Substitutions in a Minibinder Against a Crb2 Tudor Domain-Containing Protein

A surface that mixes oily and charged groups is hard to bind, because covering the first risks stripping water from the second without compensation. The site considered here, on the DNA repair protein Crb2 Tudor domain-containing protein from Planctomycetia, is of this kind: mostly β-strand, with aromatic and small aliphatic side chains set among basic ones. All structures and binding outcomes below are predictions, with no measured affinities behind them.

Target sequence: MLRFLMLSMALLTTTSSMAADFEVGDSVLALWAPDNAFFVGTIVERSTTGYSIVFEDGDTATVAAAQVRKNDIKVDSKVMARWKDGSFYPGTVAKVVGRALYIHYDDGDKGWAPWSWIAVK

Starting binder sequence: MSFAEFEARLFRILDEMPEEQGLEAFEKVLEYKEENEDEDEDDLQEKVLRMAEEMKREIEEERQ

Computed backbone of the complex, before any changes:
Amino acid sequence: MLRFLMLSMALLTTTSSMAADFEVGDSVLALWAPDNAFFVGTIVERSTTGYSIVFEDGDTATVAAAQVRKNDIKVDSKVMARWKDGSFYPGTVAKVVGRALYIHYDDGDKGWAPWSWIAVK
Amino acid sequence: MSFAEFEARLFRILDEMPEEQGLEAFEKVLEYKEENEDEDEDDLQEKVLRMAEEMKREIEEERQ
């Protein structure tokens, strides 16, 4: 039962070109300004100034609506993924297994990563 | 420990295993964690990390 959010994502495929309104509980990609990159998080509050986000690593931010995107990461998505040295490298998602992804890095390395290690530009 | 620290330690261990065995180990430790949710979280995290290290060590011993 703890995995219901993942199943809900599969059932919520829409053709909307602009998801202007996100709801509390939505899994999204949100801007993390210090890195100028989008990371996976969950909307925990809506306000007149935007959205409050809790990122997968526990960090928080308040972002404007333009700084939130649908989380559409799936097999074959191009991502920046954190490697064991703490740095982010380009790679491709090879598998998604619940809370983890298997990444094929562009330099030939491979490894499991949690969602908190995934970013996009 | 924090969730982020736990994840970093766990995935470092899993990535030292071959892909299929790493996935298998991940699934086993998650199952253990879910079956023992009533334990203290810090204690449970330490047990999960110890389980993952043991699985890695067994693989390394078989390869020698």

The binder is a helical, 64-residue minibinder that begins without a reliable modelled position on the target. Each trial substitutes residues in the best design so far, the incumbent, and is judged against it.

1. With E19S, the design seems in the model to bind less strongly than the starting sequence. Position 19 in the binder's second helix loses a charge and some reach, but neither version docks reliably, so contacts cannot explain the decline. The starting design remains the incumbent.

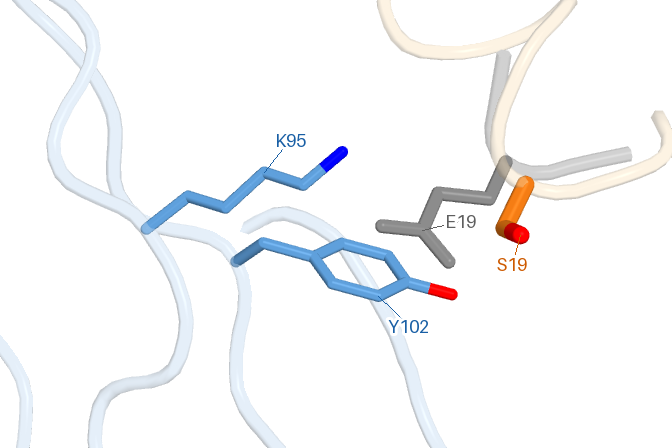
E19S near target K95 and Y102, with the old side chain gray, the new one orange and target residues blue, as in all the close-ups. In every panel, a dashed line is a polar contact in that particular model; some don't hold up in repeat predictions, and the text doesn't count them.

2. The predicted affinity conferred by E7N+E20Q trails that of the incumbent. Neutral amides replace acids in the first and second helices. There is again no dependable pose to interpret, and both substitutions are dropped.

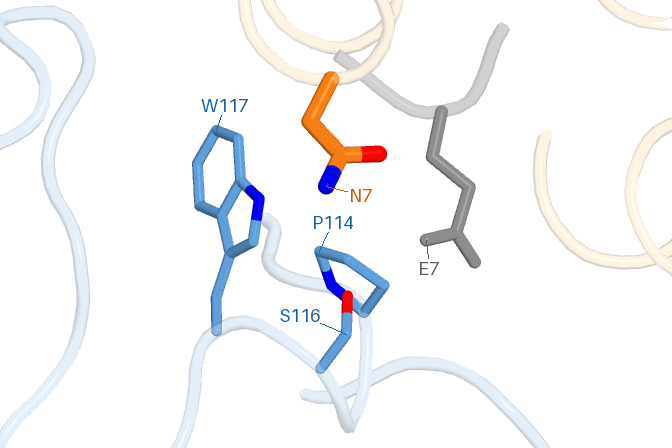
E7N with target P114, S116 and W117.

3. The model suggests that A8R+L30E leaves affinity higher than before. A defined pose emerges, in which the binder's R8, in the first helix, grazes target W117, and its E30, in the second, forms a salt bridge with target R99. This charge pairing may help orient the binder, although the credit cannot be divided between the substitutions. The variant becomes the incumbent.

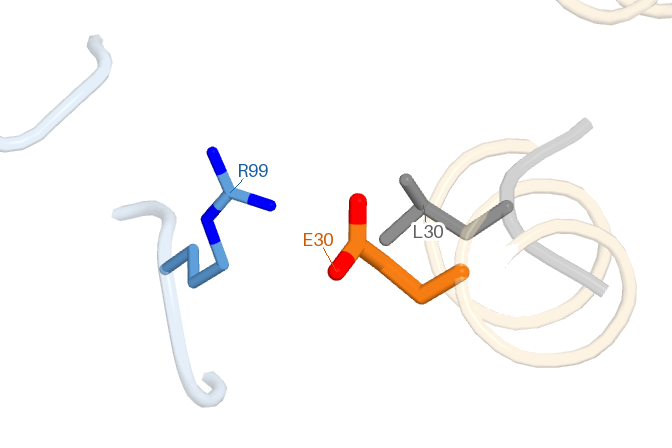
L30E with target R99.

4. Introduce F26M and the result is a large improvement in predicted binding. In the second helix, phenylalanine lay against target V97, R99 and A100; methionine keeps V97 and reaches W112. The binder shifts, bringing its L14 onto target W112 and letting its E19 pack and hydrogen-bond with target H104. In exchange, binder E7 leaves target P114 and S116, and E19 gives up a salt bridge to target K95. A flexible thioether plausibly fits beside the tryptophan where a rigid ring cannot. F26M is carried forward.

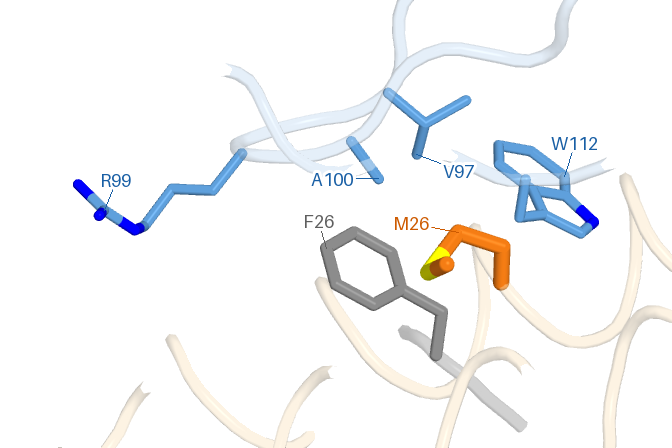
F26M with target V97, R99, A100 and W112.

5. The E7W+E19L variant appears, by prediction, to bind far less strongly than the incumbent, and no reliable pose survives. Binder E7 only brushed target R99 and P114, whereas E19 packed against target Y102 and H104, hydrogen-bonded to H104 and paired with K110. Leucine can make neither polar bond, a likely cost, though the bulky tryptophan may also contribute. The pair is discarded.

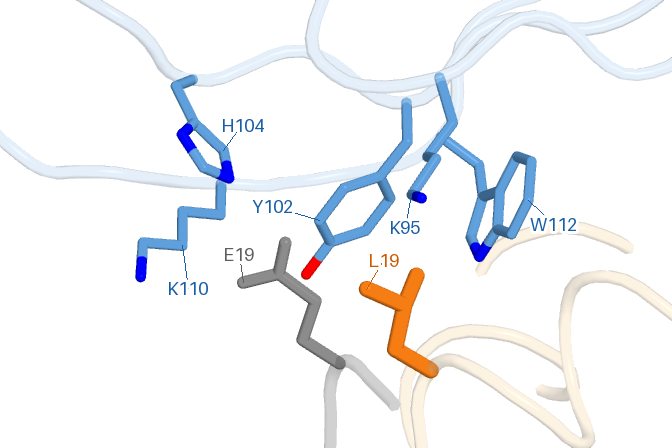
E19L with target K95, Y102, H104, K110 and W112.

6. The computed affinity of L14G+D15P falls far short of the incumbent's, and the binder no longer docks convincingly. In the first helix, L14 covered target W112, while D15 formed a salt bridge with target K84, rested on G111 and hydrogen-bonded to the W112 backbone. Glycine and proline remove this chemistry and both tend to destabilize helices, so either effect could be responsible. Neither is kept.

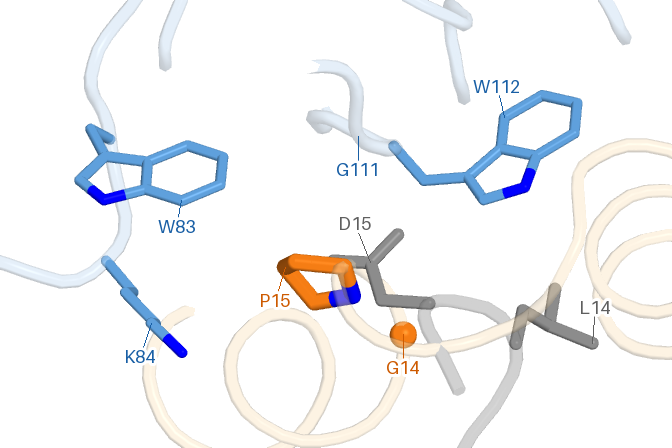
L14G+D15P with target W83, K84, G111 and W112.

7. According to the model, E19M+E30D lowers affinity. Binder M19 packs on target Y102 and W112, with a backbone hydrogen bond to the latter, but lacks the glutamate's bonds to H104 and K110. Binder E30, which in the incumbent lies against target V97 and G98, becomes an aspartate paired with R99. The pose shifts and binder L14 leaves target W112. The new contacts apparently fail to repay these losses, and the incumbent stands.

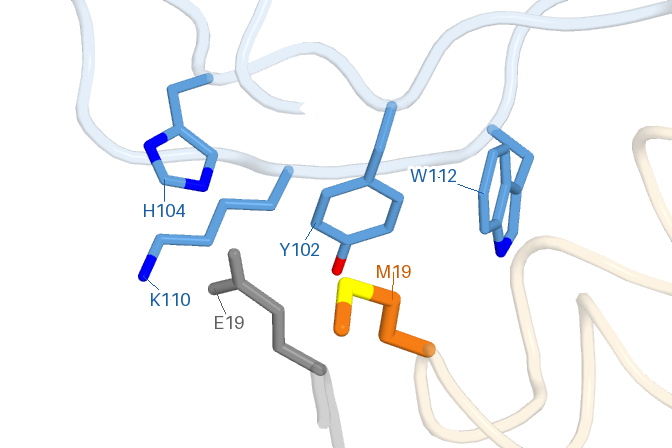
E19M with target Y102, H104, K110 and W112.

8. Introducing F3E+D15Y brings a steep decline in predicted binding. Binder position 3, in the first helix, trades packing against target R99 for a salt bridge to it. Y15 packs on target K84 and W117 and has a main-chain hydrogen bond with W112, but cannot pair charges with the lysine. In the shifted pose, binder L14 loses target W112 and binder E19 loses target H104. An added salt bridge thus guarantees nothing, and the variant is rejected.

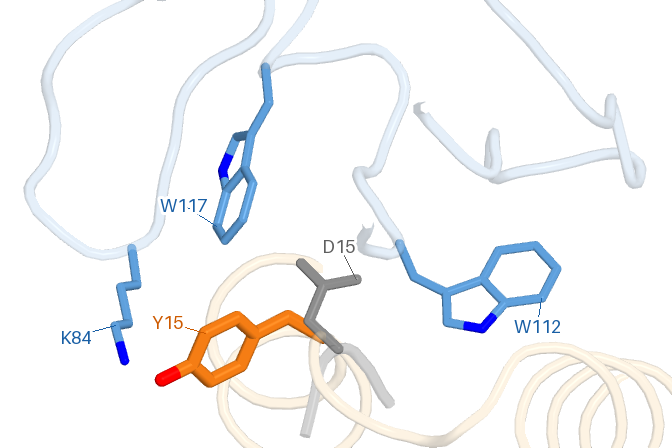
D15Y with target K84, W112 and W117, the old binder laid onto the new pose.

9. It seems from the prediction that D15L binds less strongly than the incumbent. Leucine packs broadly against target W83, K84, G111 and W117, but forfeits the K84 salt bridge and the hydrogen bond to the W112 backbone. The binder moves, losing its L14 contact with target W112 and its E19 hydrogen bond to target H104. This single substitution suggests that polar anchoring is worth more here than extra nonpolar contact. D15 stays.

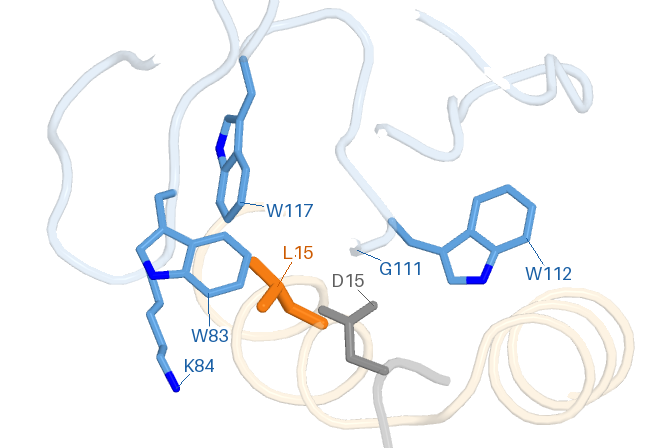
D15L with target W83, K84, G111, W112 and W117.

10. The affinity predicted for G22M lies far below the incumbent's. The binder's G22, in the second helix, only just meets target W112, and with methionine there no credible pose is found. The glycine probably matters for the room it leaves, which lets the helix approach the tryptophan closely. It is retained.

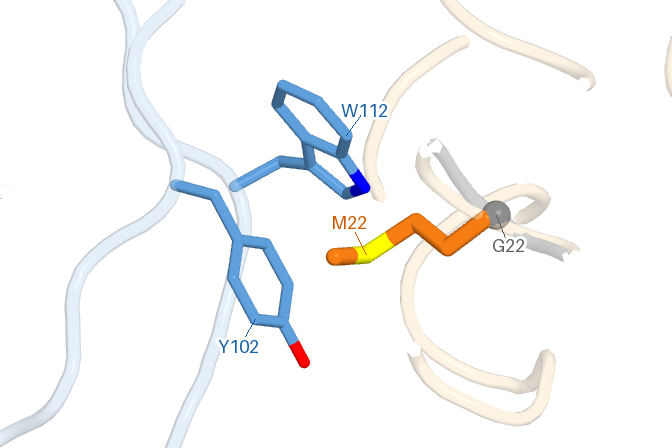
G22M with target Y102 and W112, the variant laid onto the earlier design's pose.

11. The model indicates that D15N+L23V leaves affinity lower than before. Binder N15 preserves the contact with target G111 and the hydrogen bond to the W112 backbone, but not the K84 salt bridge. In the second helix, position 23 goes from packing on target K95 and W112 to V97 and W112. Binder L14 and E19 again lose their W112 contact and H104 hydrogen bond, respectively. The result is consistent with a need for charge at position 15, though the valine confounds it. Both are dropped.

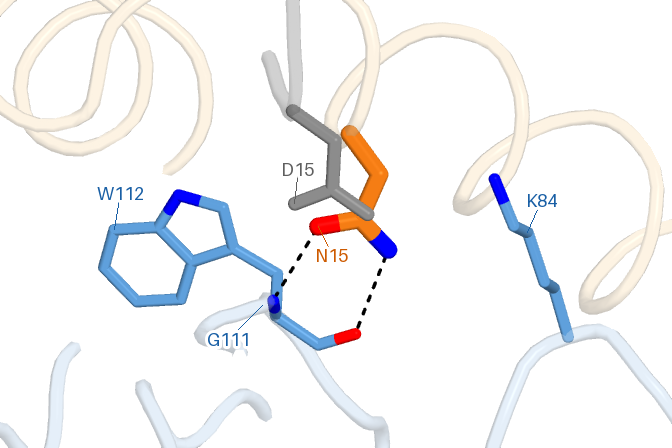
D15N with target K84, G111 and W112.

12. Substitute D15M+E30K and predicted binding declines. Binder M15 lies against target W83, K84 and W117 without the aspartate's polar bonds, while K30 makes no lasting contact where glutamate touched target V97 and G98. The pose shifts, separating binder L14 from target W112 and binder E19 from target H104. Losing acids beside a basic surface is a plausible cause, and the incumbent is unchanged.

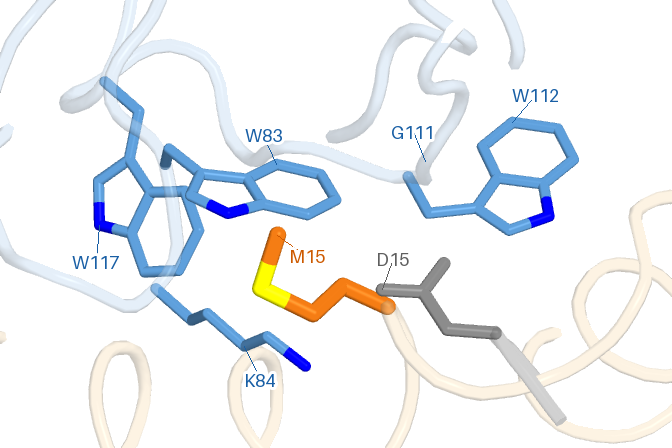
D15M with target W83, K84, G111, W112 and W117.

13. The M26F+E37A variant looks, in the model, to bind much less strongly than the incumbent. The restored phenylalanine sits on target R99 and A100 instead of V97 and W112, and the displaced binder loses L14 packing on target W112, D15 packing on G111 and the E19 hydrogen bond to H104. Binder loop position 37 has no stable target contact in either form. Together with trial 4, this points to the ring as the likely cause. The pair is discarded.

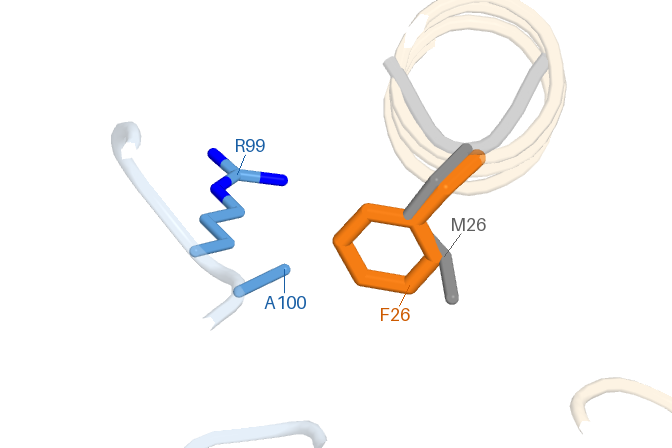
M26F with target R99 and A100, the old binder laid onto the new pose.

14. The modelled affinity conferred by M26H+E30D trails the incumbent's by a wide margin. Binder H26 touches target A100 and W112 but not V97, and D30 packs on R99 instead of V97 and G98. The pose shifts, again costing binder L14 its W112 contact and E19 its H104 hydrogen bond. A ring may simply seat poorly at position 26, although the aspartate's share is unresolved. Neither is adopted.

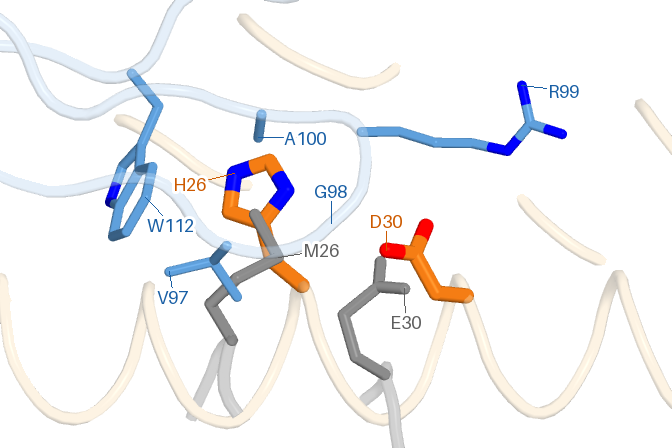
M26H+E30D with target V97, G98, R99, A100 and W112.

15. The model suggests that E19T+L23V leaves affinity much lower than before. Binder T19 packs and hydrogen-bonds with target Y102 but no longer engages H104 or K110. V23 keeps the leucine's partners, target K95 and W112, while binder E27 and E30 lose touch with target V97. Threonine probably lacks the necessary reach and charge, and both β-branched replacements are less suited to a helix. The incumbent holds.

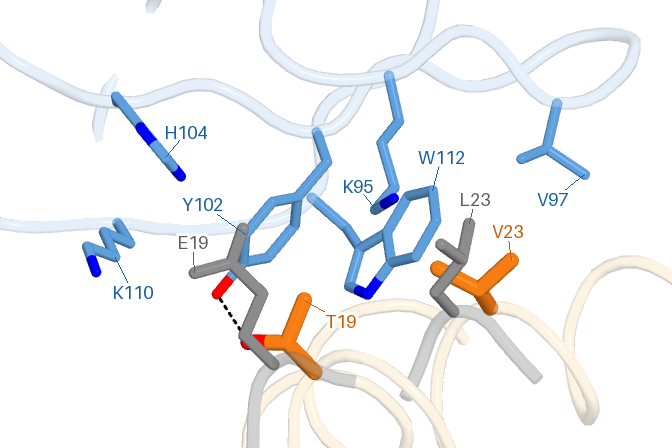
E19T+L23V with target K95, V97, Y102, H104, K110 and W112.

16. Introduce F11N and what follows is a large fall in predicted binding, with no trustworthy pose. From the first helix, the binder's F11 spans target A100, W112, A113 and P114. A small, polar asparagine presumably cannot cover this nonpolar patch and is costly to bury there. F11 is kept.

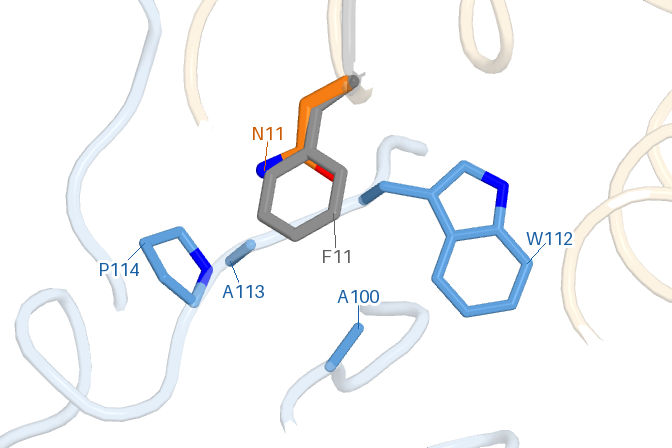
F11N with target A100, W112, A113 and P114, the variant laid onto the earlier design's pose.

17. It seems that E27L+D43E binds more strongly than the incumbent in the model. Position 27, in the second helix, packs on target V97 before and after, but leucine is the more natural partner for valine. Position 43, in the third helix, makes no steady contact either way. Binder E19 and E20 gain salt bridges with target K95, while binder E30 leaves target V97. The contacts point toward the leucine, though it is not tested alone. The variant becomes the incumbent.

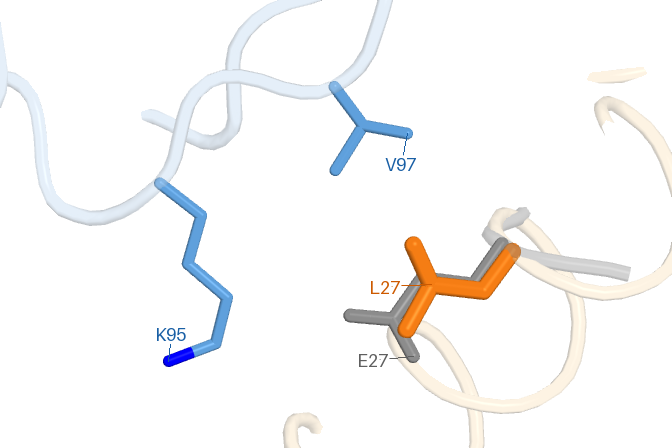
E27L with target K95 and V97.

18. The predicted affinity of E20D+K33M is below the incumbent's. Shortened by one methylene, the binder's acid at position 20 loses its salt bridge and merely skims target K95. Position 33, also in the second helix, stays out of steady contact. Lost reach is the likeliest explanation, apparently not offset by binder M26 meeting target A100 or binder E30 hydrogen-bonding to the target R99 backbone. Both substitutions are dropped.

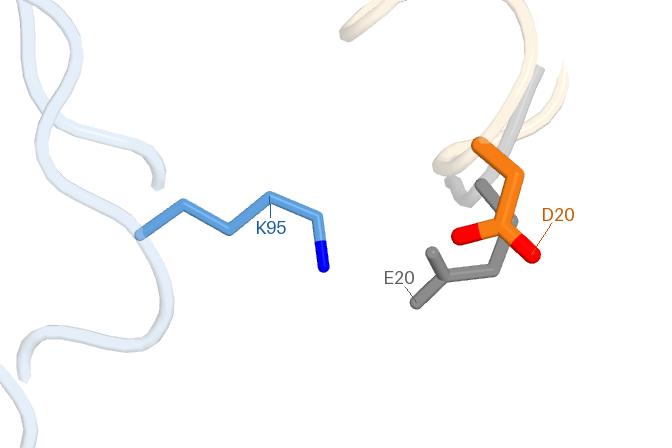
E20D with target K95.

19. In the model, M26F+E39M leaves affinity far lower than before. Phenylalanine again exchanges target V97 and W112 for R99 and A100, while binder loop position 39 has no regular target partner before or after. The shift pulls binder L14 off target W112 and takes binder D15 from G111 and the W112 backbone. The earlier pattern at position 26 recurs, and the variant is rejected.

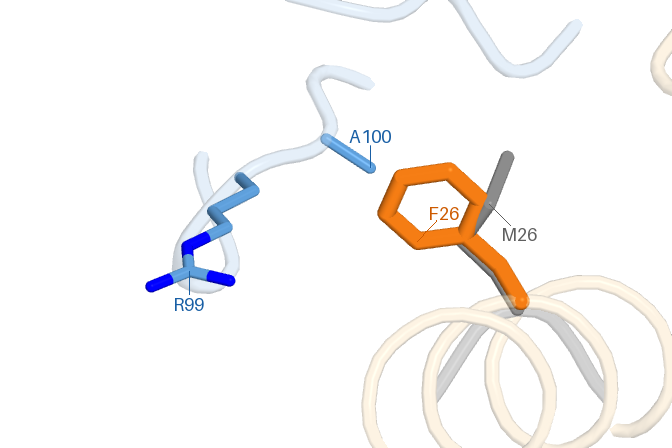
M26F with target R99 and A100, the old binder laid onto the new pose.

The best design overall is that of trial 17, carrying A8R+F26M+E27L+L30E+D43E. It has a confidently modelled interface and is predicted to bind far better than the starting design.

Final binder sequence: MSFAEFERRLFRILDEMPEEQGLEAMLKVEEYKEENEDEDEDELQEKVLRMAEEMKREIEEERQ

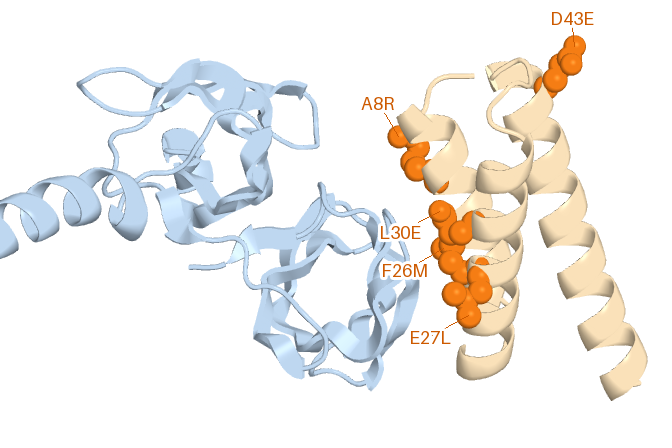
The whole final complex, with the target pale blue, the binder pale orange and the side chains that differ from the start as orange spheres.

The predictions favor a closely fitted nonpolar centre around target W112 and V97. On the binder, this means a large hydrophobic side chain such as F11 over target A100, W112, A113 and P114, L14 on W112, a flexible M26 between V97 and W112, and probably leucine at position 27 against V97. Position 22 appears to need glycine's small size. Binder F3 and L23 add packing against target R99 and K95, though neither is varied alone.

Around this centre, the predictions favor acids of the appropriate length: binder D15 for target K84 and the W112 backbone, E19 for target K95, H104 and K110, and E20 for target K95. They disfavor neutral replacements at positions 15 and 19, even those that add packing, and probably a shorter acid at 20. Also to be avoided are a small polar residue at 11, bulk at 22 and rings at 26. Weaker variants repeatedly lose the contacts of binder L14 with target W112 and binder E19 with target H104, so a substitution is best judged by its effect on the whole pose as well as on its own neighbours.